This document describes predicted effects on binding; nothing in it was measured, neither the structures nor the outcomes.

The target is a LysR substrate-binding domain-containing protein from Rhodobacterales, numbered sequentially from its first residue: MSVEKVIDISISSNFHEFIPSAILRLQYIFPNIKIEVTAEGLTAFGTLEADVPKFEREVIYQIYREKIFHETLPLRQSLYQMLAL

The starting binder is a nanobody, numbered the same way: QVQLVESGGGLVQAGGSLRLSCAASGRTDDISTQGWFRQAPGKEREFVAAISDEDDSTYYADSVKGRFTISRDNAKNTVYLQMNSLKPEDTAVYYCAANNSPVVIKSESYVDYWGQGTQVTVSS

Folding the sequences together gives this model.
């Protein structure tokens, strides 16, 4: 008995590097959903539960959050180096 | 705020070609994916093609694969849809679409910005 597929989500290639980190948080938030990386984005499996639109919004949020965090780190590190002078 | 303006629609005979353009203006650096949807009379609006702004990866509906090509000109903030081997069933209003999220606009639920639409009519 294999798990039932819930959804395929295609993600723009420029966000693919953030998918693994986003999945860690998504699996915590949705513990009954297994998420696998695919060539186009991700696929979610699990029992059919209520809220596919909520899952979709959370995927978008977690990927975007990881990108923003990653993009702001060099600025924060640069500021610390400047202040050490 | 993003504004999308389509052009290039018209009347063409079956087997012919047409190129649609979609010019984007406003906060265009917020755009993540761009693409095209179409709506034939009496039908739901359907996905046609999309392109990712960063790496130009392309996505197509099965009904247009091999006949339509989406491309982008970064310098002009313009996306093109080259439509070849046109069929009467391609007759529709074609809408430019864009979003500001990581998800490719393969469903209109992922679209944040719409153009006004341009009519394409393919006669037999």
């Amino acid at each position: 008995m294999s798990v039932e597929k819930v959804i395929d989500i295609s993600i723009s290639s420029n966000f693919h590097e953030f998918i693994p980190s986003a999945i860690l948080r998504l699996q915590y938030i949705f513990p009954n959903i297994k998420i696998e990386v695919t060539a186009e984005g991700l696929t979610a499996f699990g029992t059919l539960e209520a809220d596919v639109p909520k899952f979709e919004r959370e995927v978008i949020y977690q990927i975007y959050r990881e990108k923003i965090f990653h993009e702001t780190l060099p600025l924060r590190q640069s500021l610390y180096q400047m202040l050490a002078l | 705020q993003v504004q999308l303006v389509e052009s290039g629609g018209g009347l063409v005979q079956a087997g012919g070609s047409l190129r649609l353009s979609c010019a984007a203006s406003g906060r265009t650096d917020d755009i993540s994916t761009q693409g095209w949807f179409r709506q034939a009379p009496g039908k739901e609006r359907e996905f046609v093609a999309a392109i990712s702004d960063e790496d130009d990866s392309t996505y197509y509906a099965d009904s247009v694969k091999g006949r339509f090509t989406i491309s982008r000109d970064n310098a002009k903030n313009t996306v093109y849809l080259q439509m070849n081997s046109l069929k009467p069933e391609d007759t529709a209003v074609y809408y430019c679409a864009a979003n500001n999220s990581p998800v490719v606009i393969k469903s209109e639920s992922y679209v944040d910005y719409w153009g006004q639409g341009t009519q394409v009519t393919v006669s037999s």

## Round 1: S52R

This round changed S52, in the nanobody's CDR2 loop, to arginine. The change was disfavored by the calculation, so the starting sequence stayed as the working design. Neither version settled into a trustworthy modelled pose, so there are no contacts to compare. Arginine is much larger than serine and carries a positive charge, but nothing here shows which property mattered, or whether either did.

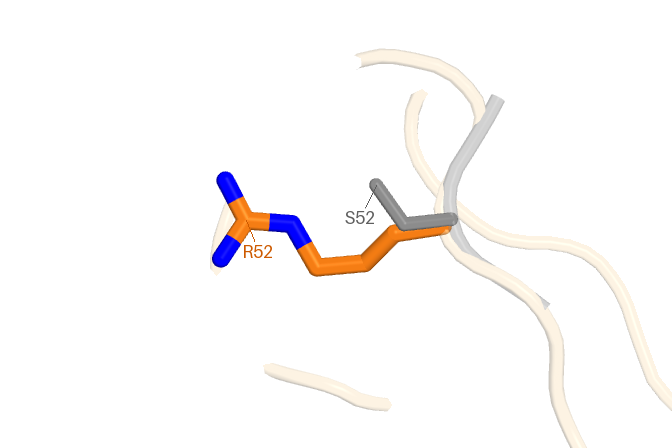
Close-up of S52R, with the old side chain gray and the new one orange; no target residue is close enough to be drawn in blue. Only one of the repeated predictions is pictured each time, with dashes for its possible hydrogen bonds; the text follows the consensus of the predictions, so the two can differ.

## Round 2: D55N/S109R

Two changes came together: D55 in CDR2 became asparagine, and S109 in CDR3 became arginine. The pair was predicted to be beneficial and became the working design. A usable pose now appeared. In it, N55 formed an H-bond to the target's S13, while R109 lay against the target's E56, on a helix, and made a salt bridge with it. Opposite charges probably make arginine a good match for E56, though this round alone cannot divide the credit.

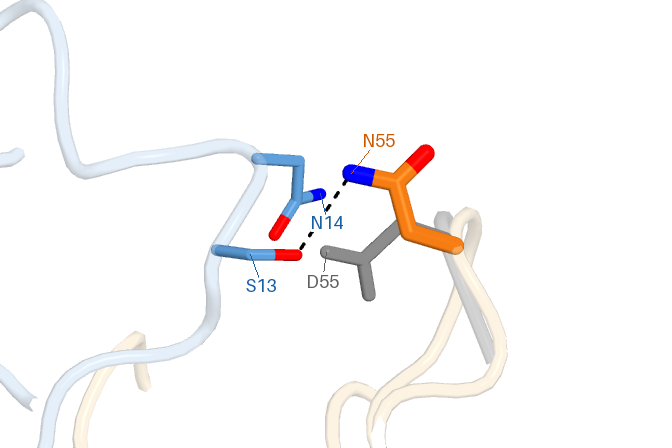
Close-up of D55N beside target residues S13 and N14.

## Round 3: S32D/Y110H

Here S32 in CDR1 became aspartate and Y110 in CDR3 became histidine. The calculation favored the double change, and it was carried forward. S32 had only grazed the target's S12 and F15; D32 formed an H-bond to the target's Y64. Y110 had both rested on E56 and H-bonded to it, and H110 kept just the H-bond. Elsewhere, the backbone of P102 gained an H-bond to S12, while S101 lost its contact with I60. The new polar link to Y64 may have helped, but the two changes were not separated.

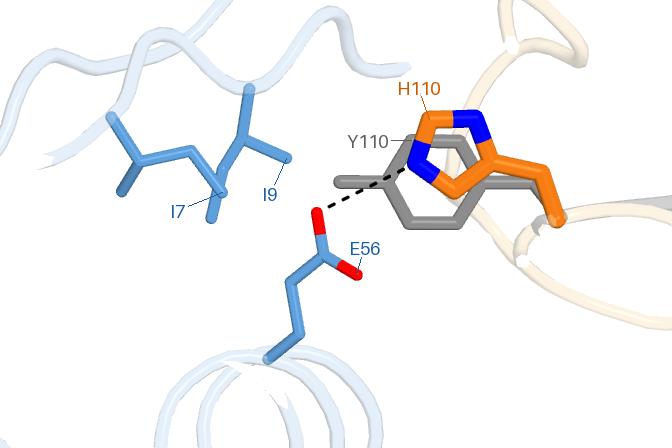
Close-up of Y110H with target residues I7, I9 and E56.

## Round 4: S52A/P102A

Both changes were to alanine, S52 in CDR2 and P102 in CDR3. The result was a poorer predicted binder, and the working design stood. S52 had sat against the target's S12, a contact A52 almost lost. P102 had reached a nonpolar patch formed by F15, I60, I63 and Y64; A102 touched only F15, although a backbone-to-backbone H-bond with S12 survived. Alanine's smaller side chain probably leaves much of that patch uncovered.

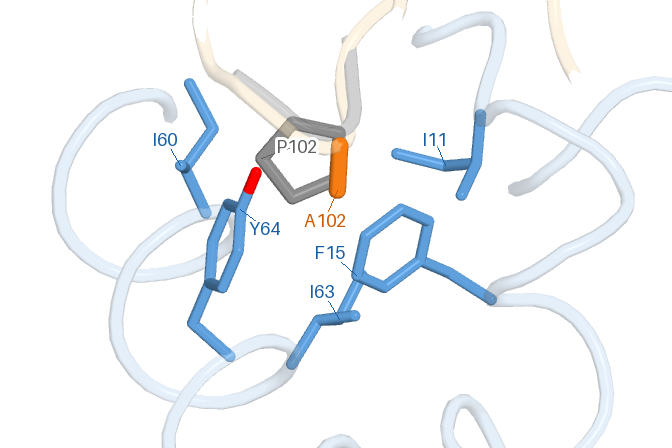
Close-up of P102A with target residues I11, F15, I60, I63 and Y64.

## Round 5: P102G/V104I

This round took P102 to glycine and V104, also in CDR3, to isoleucine. Predicted binding was weaker, so neither change was kept. G102 retained the backbone pairing with S12 but none of proline's contacts with the nonpolar patch. I104 held V104's backbone H-bond with S10 and its contacts with S10 and I11, and added one with S12. Nearby, K106 lost its salt bridge with the target's E40. Glycine has no side chain to cover the patch, a likely handicap that I104's extra contact did not offset.

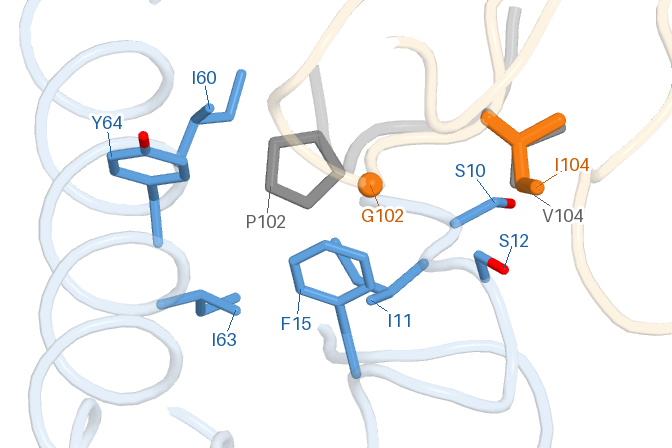
Close-up of P102G/V104I with target residues S10, I11, S12, F15, I60, I63 and Y64.

## Round 6: R109L

A single change replaced R109 with leucine. It was strongly disfavored by the calculation, and R109 stayed. In the working design R109 formed a salt bridge with E56; with L109, the model no longer gave a dependable pose at all. Leucine is sizeable but uncharged, so the likeliest loss is the charge pairing with E56. Because nothing else changed, this round ties the predicted drop to position 109 itself.

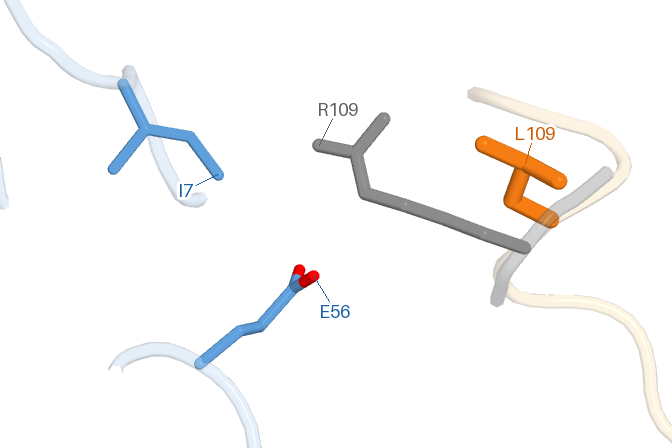
Close-up of R109L with target residues I7 and E56.

## Round 7: S101E/H110K

S101 in CDR3 became glutamate, and H110 became lysine. The pair was predicted to be highly deleterious and was dropped. S101 had made only light contact with I60 and Y64, and H110 had H-bonded to E56; after the changes no reliable pose remained. A charged glutamate is probably a poor neighbor for nonpolar I60. Lysine's charge should in principle suit E56, so the contacts do not show what part it played.

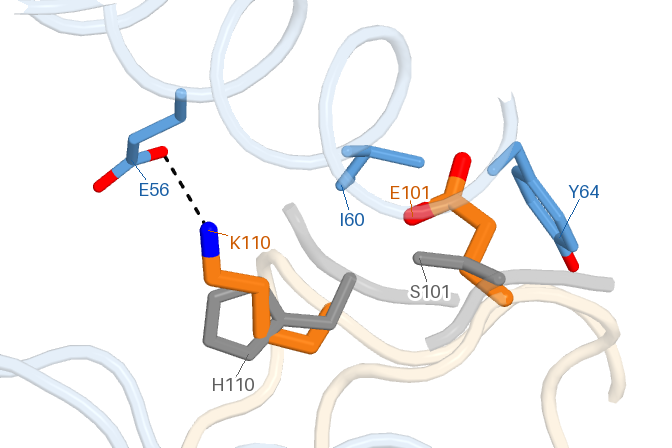
Close-up of S101E/H110K with target residues E56, I60 and Y64.

## Round 8: S52Y/V103H

S52 was changed to tyrosine and V103, in CDR3, to histidine. This version was a poorer predicted binder, and the working design was unchanged. Y52 found no lasting contact in place of serine's contact with S12. V103 had rested on I9 and I60; H103 kept I60, picked up E56 and lost I9. Histidine is more polar than valine, which may suit the isoleucines less well. The backbone of P102 also lost an H-bond to S12.

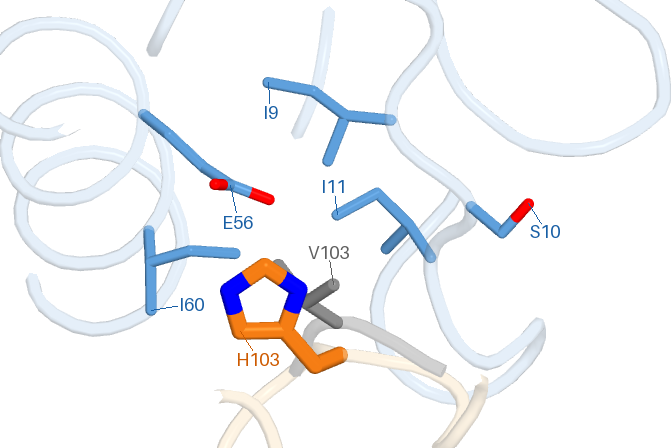
Close-up of V103H with target residues I9, S10, I11, E56 and I60.

## Round 9: N100F/K106R

In CDR3, N100 became phenylalanine and K106 became arginine. Together they were predicted to diminish binding, and neither was kept. N100's side chain had H-bonded to Y64; with F100 only the backbone did so. R106 preserved both the H-bond to S10 and the salt bridge with E40, as expected when one positive charge replaces another, but it gave up some contact with S10. The losses are modest, and the round does not say which change cost more.

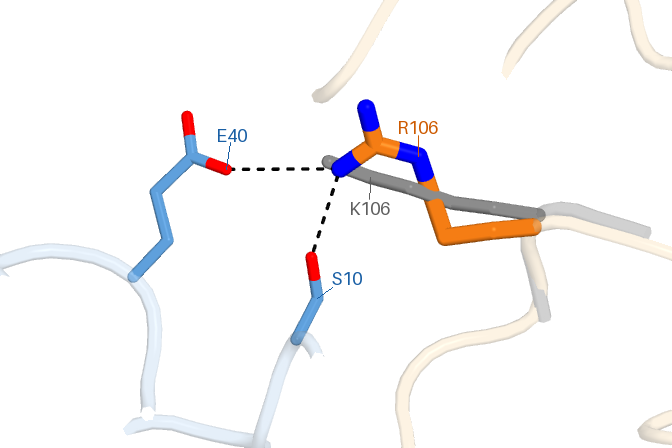
Close-up of K106R with target residues S10 and E40.

## Round 10: E54I/H110N

E54 in CDR2 was changed to isoleucine and H110 to asparagine. The calculation disfavored the combination, leaving the working design in place. I54 still lay against the target's N14, just as E54 had. N110, however, only brushed E56 where H110 had formed an H-bond, and S52 lost its contact with S12. The missing H-bond is a plausible cause, but an effect from I54 cannot be excluded.

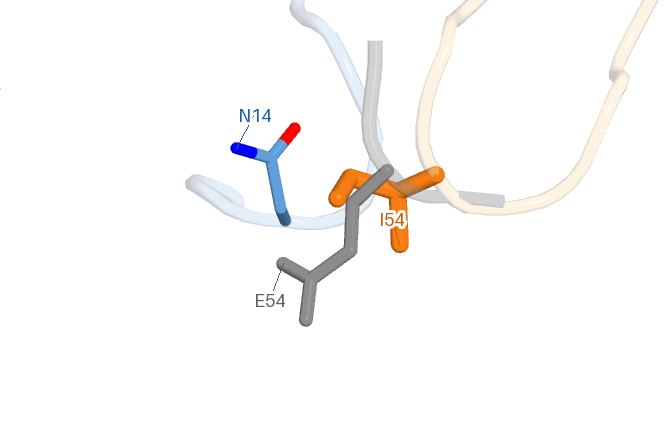
Close-up of E54I with target residue N14.

## Round 11: V104D/R109G

V104 became aspartate and R109 became glycine. Predicted binding was much weaker, and both changes were discarded. V104's contacts with S10 and I11 and R109's salt bridge with E56 all disappeared along with the dependable pose. Glycine cannot supply the positive charge that E56 appears to need, and R109L had already shown that losing arginine alone can be very costly. Any separate penalty from D104 therefore stays hidden.

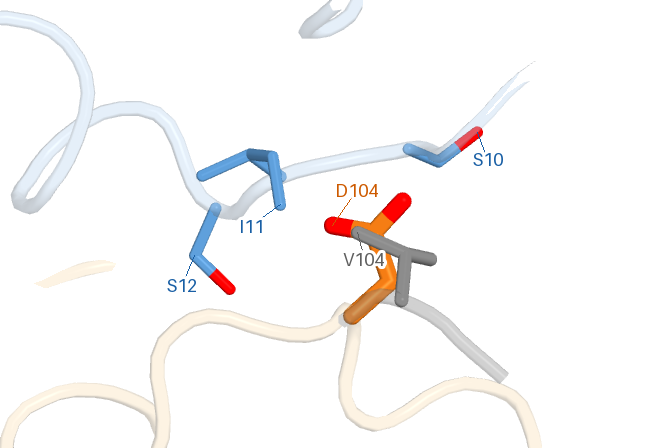
Close-up of V104D with target residues S10, I11 and S12.

## Round 12: V103I

One change turned V103 into isoleucine. It was favored by the calculation and joined the working design. V103 had rested on I9 and I60; I103 kept both and also reached E56. One backbone H-bond from P102 to S12 was lost, though the backbone-to-backbone one remained. Isoleucine is slightly larger than valine and just as nonpolar, so fuller contact with this surface is a reasonable explanation.

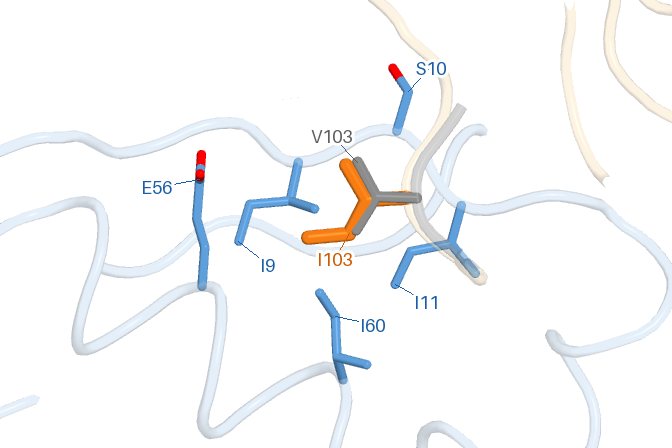
Close-up of V103I with target residues I9, S10, I11, E56 and I60.

## Round 13: I103Q/H110Y

I103 became glutamine and H110 went back to tyrosine. The outcome was a far poorer predicted binder, so I103 and H110 were retained. Contacts with I9, E56 and I60 vanished, as did the H-bond from position 110 to E56, and no reliable pose was left. Glutamine's polar side chain is probably a bad match for I9 and I60. Tyrosine had occupied position 110 in an earlier working design, which makes Q103 the stronger suspect, not the proven one.

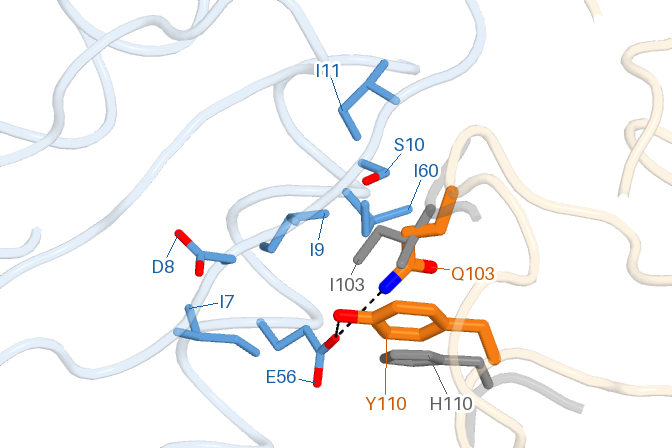
Close-up of I103Q/H110Y with target residues I7, I9, I11, E56 and I60, along with D8 and S10.

## Round 14: V104M/R109I

V104 was changed to methionine and R109 to isoleucine. The pair was predicted to be severely deleterious and went no further. Once more the dependable pose was lost, together with the contacts to S10, I11 and E56. Isoleucine, like leucine, has no charge to pair with E56, and that could account for the drop unaided. Whether M104 did any harm is unknown.

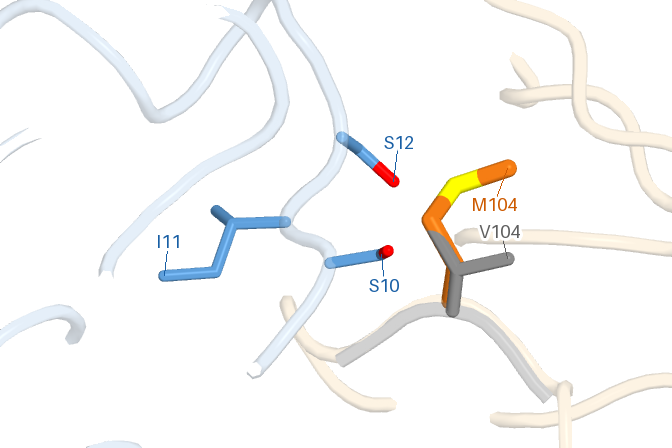
Close-up of V104M with target residues S10, I11 and S12.

## Round 15: N55S/P102A

N55 became serine, and alanine was tried again at P102. Predicted binding fell sharply, and the working design held. S55 kept the H-bond to S13. A102 kept its backbone pairing with S12, and even gained a further backbone H-bond there, but lost I60, I63 and Y64. D32 also gained an H-bond to Y64. The shrunken nonpolar contact is the clearest loss, though the part played by S55 remains open.

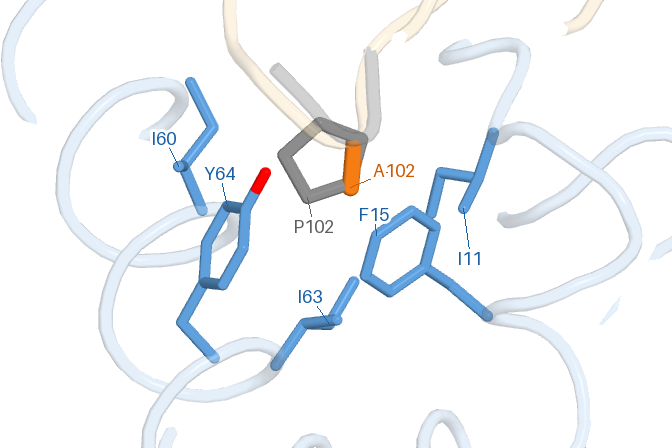
Close-up of P102A with target residues I11, F15, I60, I63 and Y64.

## Round 16: D32N/H110K

D32 became asparagine, and H110 again became lysine. The calculation strongly disfavored the two together, and they were rejected. Yet the modelled contacts looked richer: N32 rested on F15 and H-bonded to Y64, K110 formed a salt bridge with E56, and S101 regained I60. The contacts do not explain this result, a reminder that adding them does not guarantee stronger predicted binding.

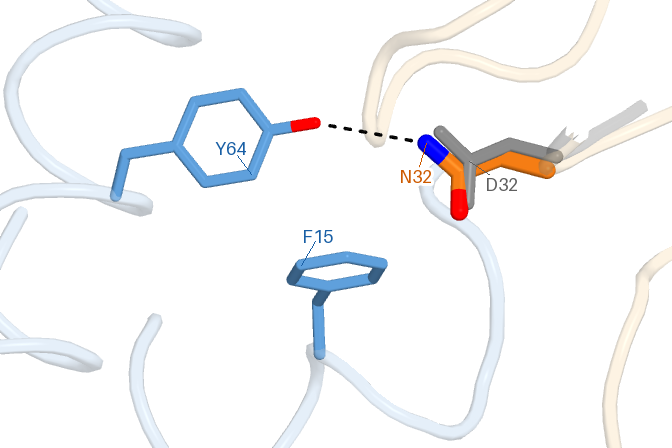
Close-up of D32N with target residues F15 and Y64.

## Round 17: S52T/E54F

In CDR2, S52 became threonine and E54 became phenylalanine. The pair was predicted to boost binding and was adopted. The listed contacts stayed the same: position 52 against S12, position 54 against N14. Both new side chains offer more nonpolar surface, which may help, but the contacts do not show why this version did better or which change mattered.

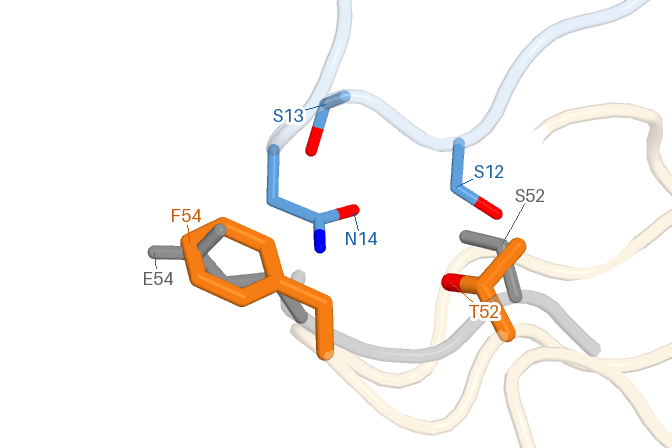
Close-up of S52T/E54F with target residues S12, S13 and N14.

## What this target wants from a binder

The best design overall is the one from round 17, predicted to be a far better binder than the start: QVQLVESGGGLVQAGGSLRLSCAASGRTDDIDTQGWFRQAPGKEREFVAAITDFNDSTYYADSVKGRFTISRDNAKNTVYLQMNSLKPEDTAVYYCAANNSPIVIKSERHVDYWGQGTQVTVSS

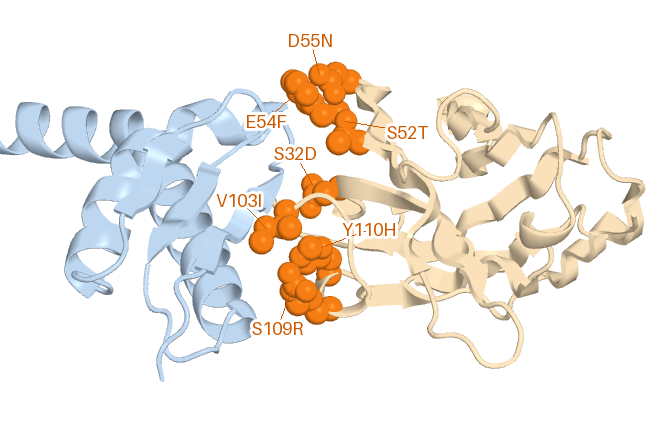
The whole final complex, target pale blue and binder pale orange, with side chains that differ from the start shown as orange spheres.

The predictions favor a CDR3 that combines charge with nonpolar surface. Position 109 wants arginine to pair with the target's E56: leucine alone was very costly, and glycine and isoleucine failed in pairs. Position 103 wants an aliphatic side chain against I9 and I60, with isoleucine favored over valine; histidine and glutamine both appeared in losing pairs.

P102 is best left alone. Alanine and glycine each gave up contact with I60, I63 and Y64, though always alongside another change. V104 pairs with S10 through its backbone, and no replacement was in a favored design, but none was tested alone. K106 offers a positive charge to E40; arginine kept that link, yet in a losing pair. At position 110, histidine's H-bond to E56 is the safest choice, since lysine twice accompanied large predicted losses.

In CDR2, N55 bonds to S13, while threonine at 52 and phenylalanine at 54 are favored as a pair. The evidence at position 32 is mixed. Above all, the predictions advise against removing the charge at 109, placing polar groups at 103 or trimming P102.